Q: The target is a helix-turn-helix transcriptional regulator from an unclassified Cenarchaeum: MSRSISLLQLLKYDTTQKILVALADAESRALLLATIKDEKSAAELSEELHIPLSSVYKKLSTLVDLALMEVTRIDVEPRGRKKFKLYKSRIAKAEIRIEGSKPETILELAPN

The starting antibody Fv, numbered sequentially along each chain, is: VH: QITLKESGPTLVKPTQTLTLTCTVSGFSVTSYIVHWIRQPPGKALEWLGVISFRGNKNYNAAFMSRLTITKDNSKNQVVLTMNNMDPVDTATYYCARGDFISGYFPYWGQGTLVTVSS VL: DIQMTQSPSSLSASVGDRVTITCKASQDIDDDLAWYQQKPGKAPKLLIYDATKRFTGVPDRFSGSGYGTDFTFTISSLQPEDIATYFCQQNDLFPYTFGQGTKLEIK

A model of the two together, with the target as the first chain:
């Protein structure tokens, strides 16, 4: 067992609170879970999770800003003229511990 | 060290099919996008098309009817096939790789001149 | 397709001169423009990306400016080794397109 030794702590004081708020959002958690193994476009996520595309873009932007999600690559539209981003979760697990005087969020990196 | 190298015939007769292979090292075709670009003698570069790491293809409409780009992940190769060659297709053919988010090309093969004549 | 019109088509200058080359896009491409140097028999070499950013290892005398449709490439003090053809490339929309090039010669 990893005994939580795969922990990555992204803790900054204000950042911990923002991460907790983001992880409280059910749609944001669904986006992270859907991209642990495979990178996906916003359009793929919108279709798979039945979340409006505009909401997917907003939530992905927030998750990328918090370093919970990353843009892995740019892909090409087969019949279009544009490129599009692929997203993947940077984390595989999150734990919230309340020990001593402050909560701690413990993050485990997603596999590549 | 990142390298790309074009290989194939240097002389092709009109109406024949050209096949060029881009062999790469220092990166994987499963991770990066490789483009095909050509340059007729004394003329501007022309972008031909691309196959992405997920296999998505985008071709320049001017060549779409006779152009196919494929890849062989196990050989780390990208292959250009162009049917019905004509003397106006005489050019130096390059394969090139972009950066992570880029549509610009820091990495080019040396190029191979393909002459189309009787 | 986005047309890239470059001027001049050729240019002669002396060592130490300031050289300016322009590139005009047929529609707004933001800063999605690159500049390349190409010497005879060689593949292009990337100099400037995102209209203004020098690629790694490119000397400070090379610079780019512009946004939207009008772009400028400058060599602040021409050196003998800068004899080449220079061209722009847009990467806003497929198909990517290139300027016809400016052949630069030393007087």
């Amino acid at each position: 067992m990893s005994r939580s030794i795969s922990l990555l702590q992204l803790l900054k004081y204000d950042t911990t609170q923002k991460i907790l708020v983001a992880l409280a959002d059910a749609e944001s958690r669904a986006l992270l879970l859907a991209t642990i193994k495979d990178e996906k476009s916003a359009a793929e996520l919108s279709e798979e999770l039945h979340i409006p595309l505009s909401s997917v873009y907003k939530k992905l932007s927030t998750l990328v800003d918090l370093a919970l999600m990353e843009v892995t690559r740019i892909d090409v539209e087969p019949r279009g003229r544009k490129k599009f981003k692929l997203y993947k979760s940077r984390i595989a697990k999150a734990e919230i511990r309340i020990e001593g005087s402050k909560p701690e969020t413990i993050l485990e990196l997603a596999p590549n | 060290q990142i390298t790309l190298k074009e290989s194939g015939p240097t002389l092709v007769k009109p109406t024949q099919t050209l096949t060029l292979t881009c062999t790469v090292s220092g990166f994987s075709v499963t991770s990066y996008i490789v483009h095909w670009i050509r340059q007729p003698p004394g003329k501007a570069l022309e972008w031909l098309g691309v196959i992405s790491f997920r296999g998505n293809k985008n071709y320049n409409a001017a060549f779409m009817s006779r152009l196919t780009i494929t890849k062989d992940n196990s050989k780390n190769q990208v292959v250009l096939t162009m049917n019905n060659m004509d003397p106006v297709d005489t050019a130096t053919y390059y394969c090139a790789r972009g950066d992570f988010i880029s549509g610009y090309f820091p990495y080019w093969g040396q190029g191979t001149l393909v002459t189309v004549s009787s | 397709d986005i047309q890239m019109t470059q001027s001049p088509s050729s240019l002669s200058a002396s060592v130490g001169d300031r050289v300016t080359i322009t590139c005009k896009a047929s529609q707004d491409i933001d800063d999605d423009l690159a500049w390349y140097q190409q010497k005879p028999g060689k593949a292009p070499k990337l100099l400037i990306y995102d209209a203004t950013k020098r690629f790694t290892g490119v000397p400070d005398r090379f610079s780019g400016s512009g946004y939207g449709t009008d772009f400028t490439f400058t060599i602040s003090s021409l050196q003998p080794e800068d004899i080449a053809t220079y061209f722009c490339q847009q990467n806003d929309l497929f198909p990517y397109t290139f300027g016809q090039g400016t052949k630069l010669e030393i007087k």

A: All structures and outcomes here are computed predictions, not measurements, and real binding may differ.

Q: Is the mutant with VH R54Q and K57N a predicted gain, a loss or neutral?

A: A large loss. In CDR-H2, VH Arg54 forms a salt bridge with target Glu44 and rests against Asp75 and Leu86, while VH Lys57 only grazes the target. The mutant cannot be placed reliably, but removing two positive charges near acidic residues plausibly hurts. The start remains the template, the best design so far.

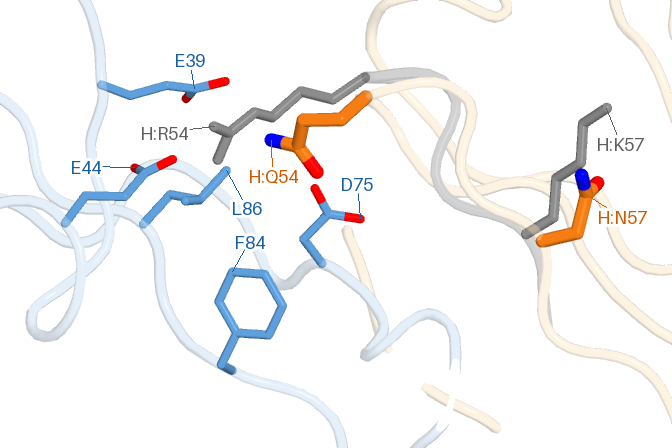
VH R54Q and K57N on the template's pose, with old side chains gray, new ones orange, and target residues including Glu44, Asp75 and Leu86 blue. Each close-up shows one of several predicted models, with close polar atoms joined by dashes; only those that persist from model to model count as bonds in the text.

Q: How would you tag VH I33W with F100W: better, worse or a tie?

A: Worse, by prediction. VH Ile33 skims target residues 74 to 76, and VH Phe100 lies against target Thr72 and Arg73. Two tryptophans may be too bulky beside this strand, though their placement is uncertain.

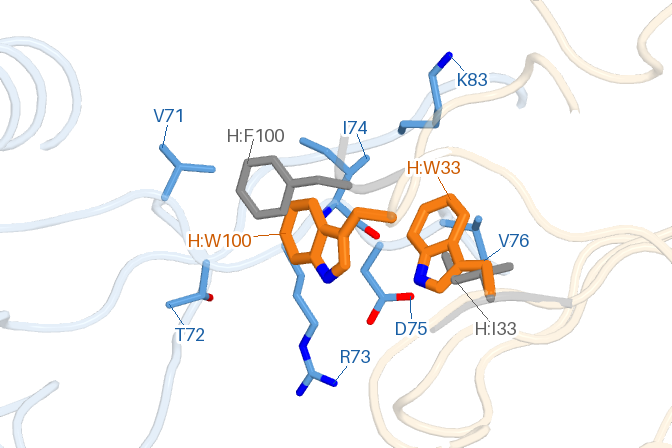
VH I33W and F100W on the template's pose, beside target Val71 to Val76.

Q: If VH N58Q and I101Y were the only differences, would binding stay the same?

A: No, it is expected to decrease. VH Asn58 hydrogen-bonds to the target backbone at Glu77 and Gly80, and VH Ile101 contacts target Ile74. Larger side chains could disturb either fit, but the new geometry is unresolved.

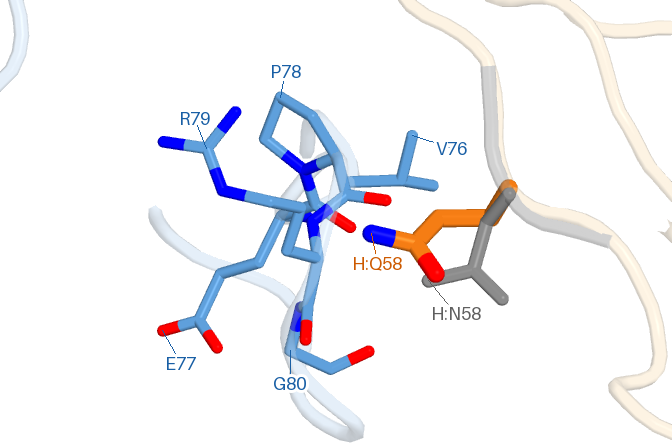
VH N58Q on the template's pose, beside target Val76 to Gly80.

Q: With VH N56W and F100I plus VL N91W, does the antibody hold on as well?

A: No, it is predicted to hold less well. VH Asn56 hydrogen-bonds to target Asp75 and the Val76 backbone, VH Phe100 meets target Arg73, and VL Asn91 bonds through its backbone to target Lys83. Tryptophans may crowd the polar sites, although no dependable structure shows this.

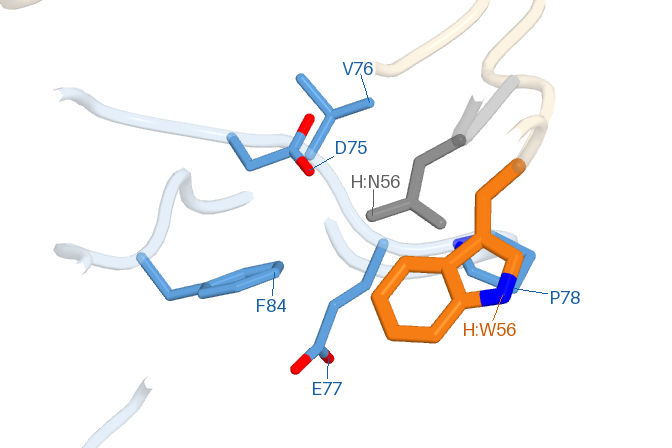
VH N56W beside target Asp75 to Pro78.

Q: Following VH S52G and VL F94H, how does the binder compare with the template?

A: Its modelled binding is far worse, and its position unclear. Glycine lacks the hydroxyl that VH Ser52 offers target Asp75. Histidine, smaller and more polar, may poorly replace VL Phe94 against target Val76, Arg81, Lys82 and Lys83.

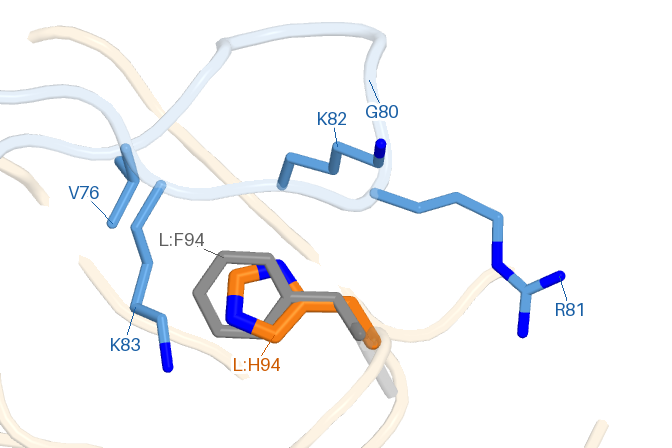
VL F94H on the template's pose, near target Val76 and Gly80 to Lys83.

Q: Is binding impaired by VH S31D and G103D?

A: Not at all; it is predicted to improve, making this the template. VH Asp31 keeps the backbone hydrogen bond to target Arg73. In CDR-H3, Asp103 rests against target Lys83, which glycine hardly reached. Acids near these basic residues may outweigh the contacts lost at VH Thr30, Phe100 and Ile101, though neither substitution is isolated.

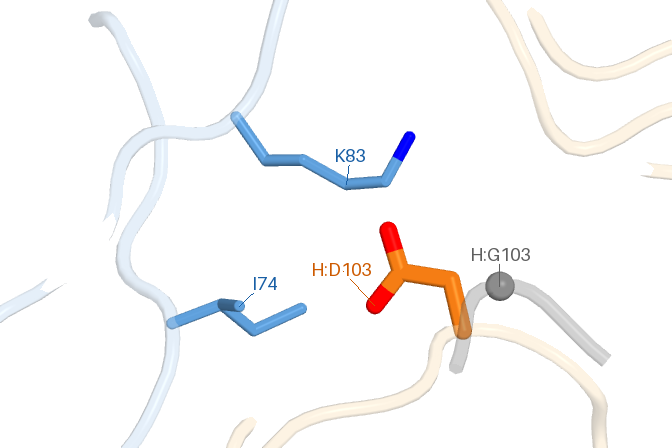
VH G103D beside target Ile74 and Lys83.

Q: Would you label VH I33S with VL L93I a gain, a loss or neutral?

A: A predicted gain, and both carry forward. VH Ser33 gives up packing against target Ile74 and Val76, while VL Ile93 contacts target Arg81 and Lys82 as leucine did. Neighbouring VL Asp92 gains a salt bridge to Lys82, which may explain the benefit.

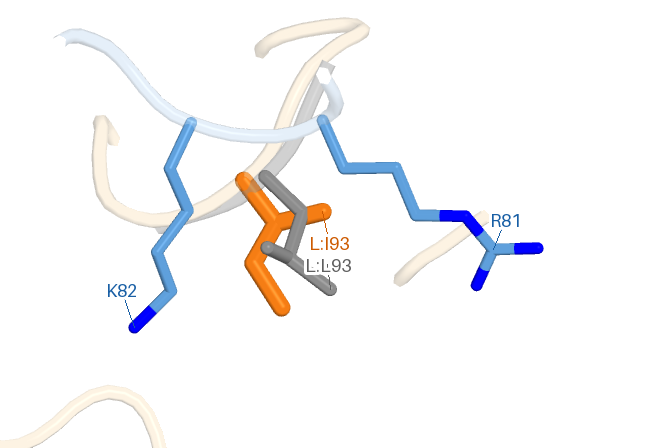
VL L93I beside target Arg81 and Lys82.

Q: Better, worse or a tie for VH F53L, F100H and I101V?

A: Computed binding is worse. VH Phe53 covers target Arg73, Asp75 and Leu86, whereas leucine reaches only Arg73. VH His100 retains the earlier contacts and VH Val101 stays marginal, so losing the broad ring at 53 is the likeliest cause.

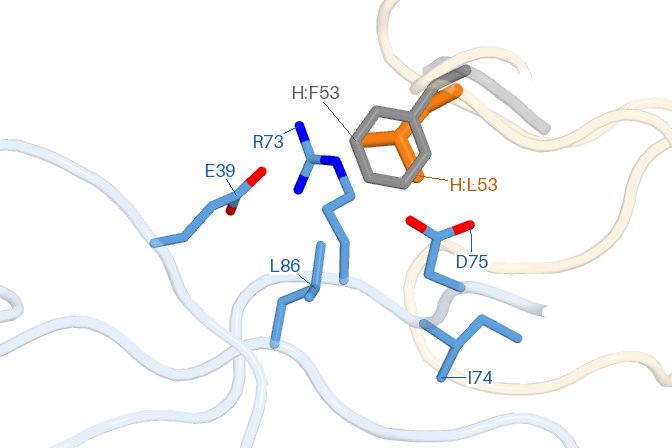
VH F53L near target Arg73, Asp75 and Leu86.

Q: If only VH F100P and VL D32E and I93L were introduced, would binding stay the same?

A: Yes, it is predicted to stay about the same, so the template stands. VH Pro100 keeps the backbone hydrogen bond with target Ile74 but loses packing against Arg73. VL Glu32 gains a salt bridge to target Lys83, and VL Leu93 still meets Arg81 and Lys82.

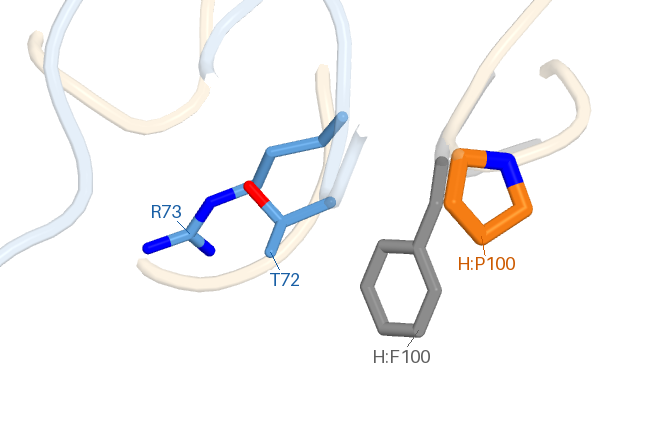
VH F100P beside target Thr72 and Arg73.

Q: With just VL D32E and I93L, does it still hold on as well?

A: No, its predicted hold is far weaker. VL Glu32 only brushes target Lys83, and target Lys82 loses both its packing with VL residue 93 and its salt bridge with VL Asp92. The previous mutant differs only by VH Pro100, so proline appears to compensate for this pair.

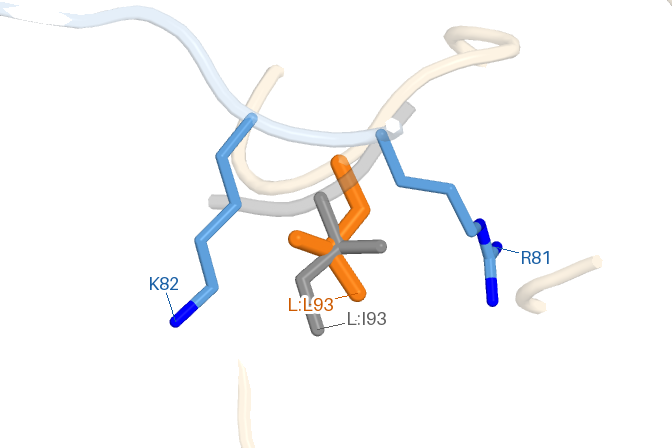
VL I93L beside target Arg81 and Lys82.

Q: After VH R54F and D103S, how does binding compare?

A: It is predicted to be far worse, with no trustworthy arrangement. Phenylalanine cannot reproduce the salt bridges from VH Arg54 to target Glu44 and Asp75, and serine removes a negative charge near target Lys83. Both may weaken charge pairing.

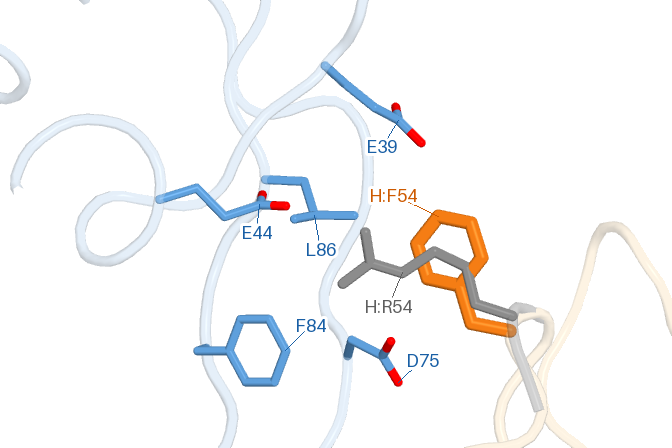
VH R54F near target Glu44, Asp75 and Leu86.

Q: Do VH N58Y and D103E impair binding?

A: Yes, severely in the prediction. Tyrosine may not fit where VH Asn58 bonds to the backbone of the target loop, while glutamate keeps the charge at VH 103 but lengthens the side chain. The mutant's contacts are too uncertain to assign blame.

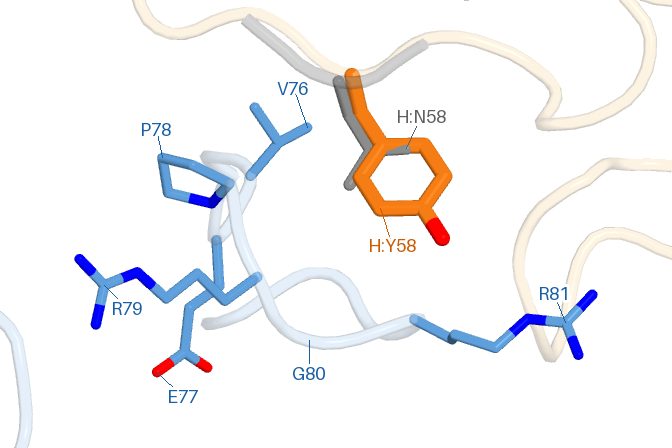
VH N58Y beside target Val76 to Arg81.

Q: Gain, loss or neutral for VH R54Y and S102W with VL F94D?

A: A large predicted loss, without a reliable structure. VH Ser102 has little contact to lose, but tyrosine lacks the charge behind VH Arg54's salt bridges. Aspartate at VL 94 faces basic target residues, yet probably cannot replace the ring's packing against them and Val76.

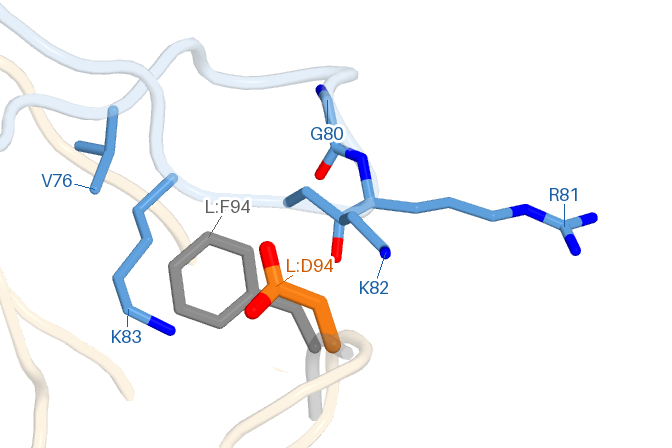
VL F94D on the template's pose, near target Val76 and Gly80 to Lys83.

Q: Which tag suits VH S102I with VL D92S: better, worse or tie?

A: Worse, as modelled. VH Ile102 merely grazes target Ile74, and VL Ser92 forfeits the salt bridge to target Lys82. A hydrogen bond gained between VL Tyr96 and target Lys83 apparently does not make up for it.

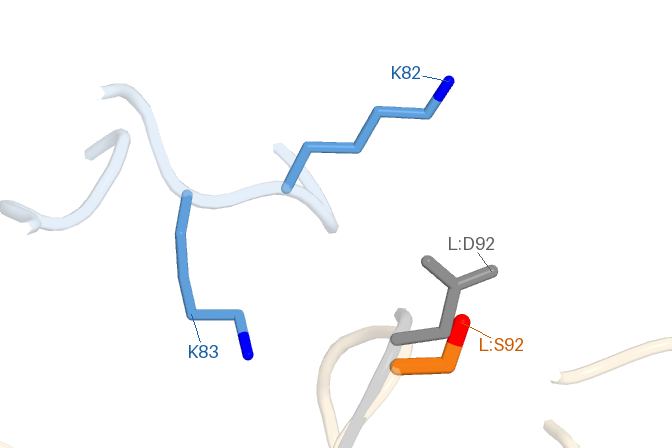
VL D92S beside target Lys82 and Lys83.

Q: Were VH N56Q, K57T and I101A the only changes, would binding hold steady?

A: No, it is expected to fall. VH Gln56 still contacts target Val76 but loses the hydrogen bond to Asp75, suggesting that the amide's reach matters. VH residues 57 and 101 remain peripheral, while VH Arg54 loses its packing against target Leu86.

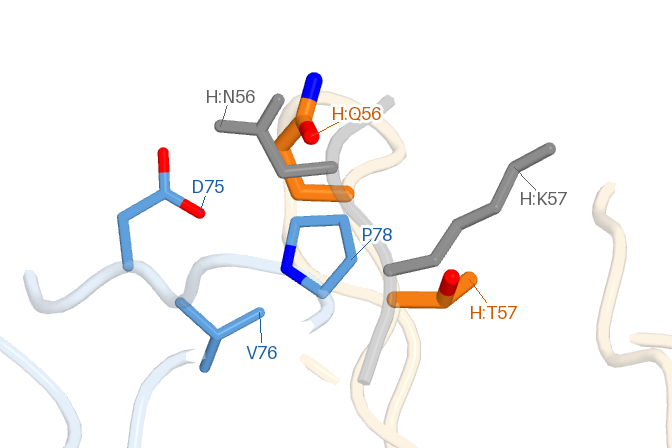
VH N56Q and K57T near target Asp75, Val76 and Pro78.

Q: Does the mutant with VL F94Y and Y96R hold on as well as the template?

A: No, less well by prediction. VL Tyr94 preserves the ring's contacts, but VL Arg96 puts a positive charge close to target Lys83, which also loses its bond to the VL Asn91 backbone. Repulsion is the likelier explanation.

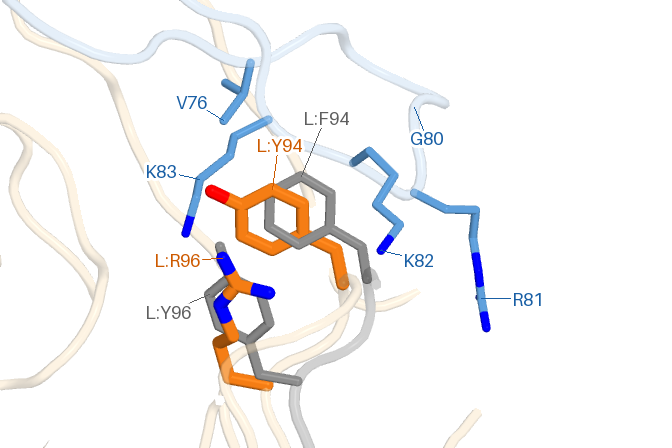
VL F94Y and Y96R near target Val76 and Gly80 to Lys83.

Q: Following VH S33I, V50L and F100P, how does the binder compare?

A: It is predicted to bind better, and all three are kept. VH Ile33 restores packing against target Ile74, which VH Phe53 and Asp103 now also contact. VH Leu50 keeps the contact with target Val76, and VH Pro100 retains both the Arg73 packing and the Ile74 backbone bond. Fuller burial of Ile74 and a stiffer CDR-H3 may both contribute.

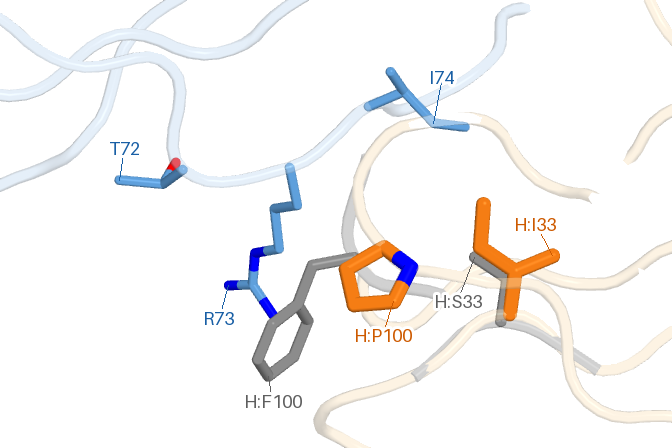
VH F100P and S33I beside target Thr72, Arg73 and Ile74.

Q: Which design ranks highest overall?

A: This latest one, with a confidently modelled interface and far better predicted binding than the start. It carries VH S31D, V50L, F100P and G103D, plus VL L93I: VH: QITLKESGPTLVKPTQTLTLTCTVSGFSVTDYIVHWIRQPPGKALEWLGLISFRGNKNYNAAFMSRLTITKDNSKNQVVLTMNNMDPVDTATYYCARGDPISDYFPYWGQGTLVTVSS VL: DIQMTQSPSSLSASVGDRVTITCKASQDIDDDLAWYQQKPGKAPKLLIYDATKRFTGVPDRFSGSGYGTDFTFTISSLQPEDIATYFCQQNDIFPYTFGQGTKLEIK

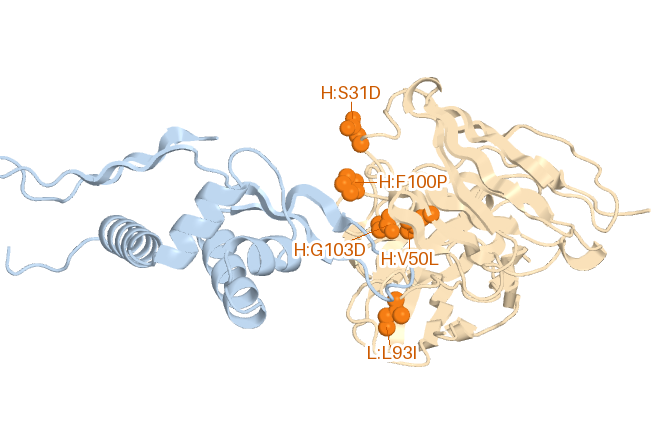
The final complex, with the target pale blue, the binder pale orange and side chains that differ from the start as orange spheres.

Q: What does this target want from a binder?

A: The predictions favor a binder that grips the target strand around Arg73 to Asp75 and the following loop through Lys83. They favor matched charges: VH Arg54 against target Glu44 and Asp75, VL Asp92 against target Lys82, and VH Asp103 near target Lys83. Short polar side chains at VH 52, 56 and 58 supply hydrogen bonds to Asp75 and the loop backbone.

For packing, they favor aromatic rings at VH 53 and VL 94, aliphatic side chains at VH 33, VH 50 and VL 93, and proline at VH 100. Because the substitutions come in groups, most individual preferences are inferred. The predictions disfavor removing VH Arg54 or VL Asp92, enlarging the CDR-H2 asparagines, trading VL Phe94 for a smaller polar residue, and placing positive charge beside target Lys83.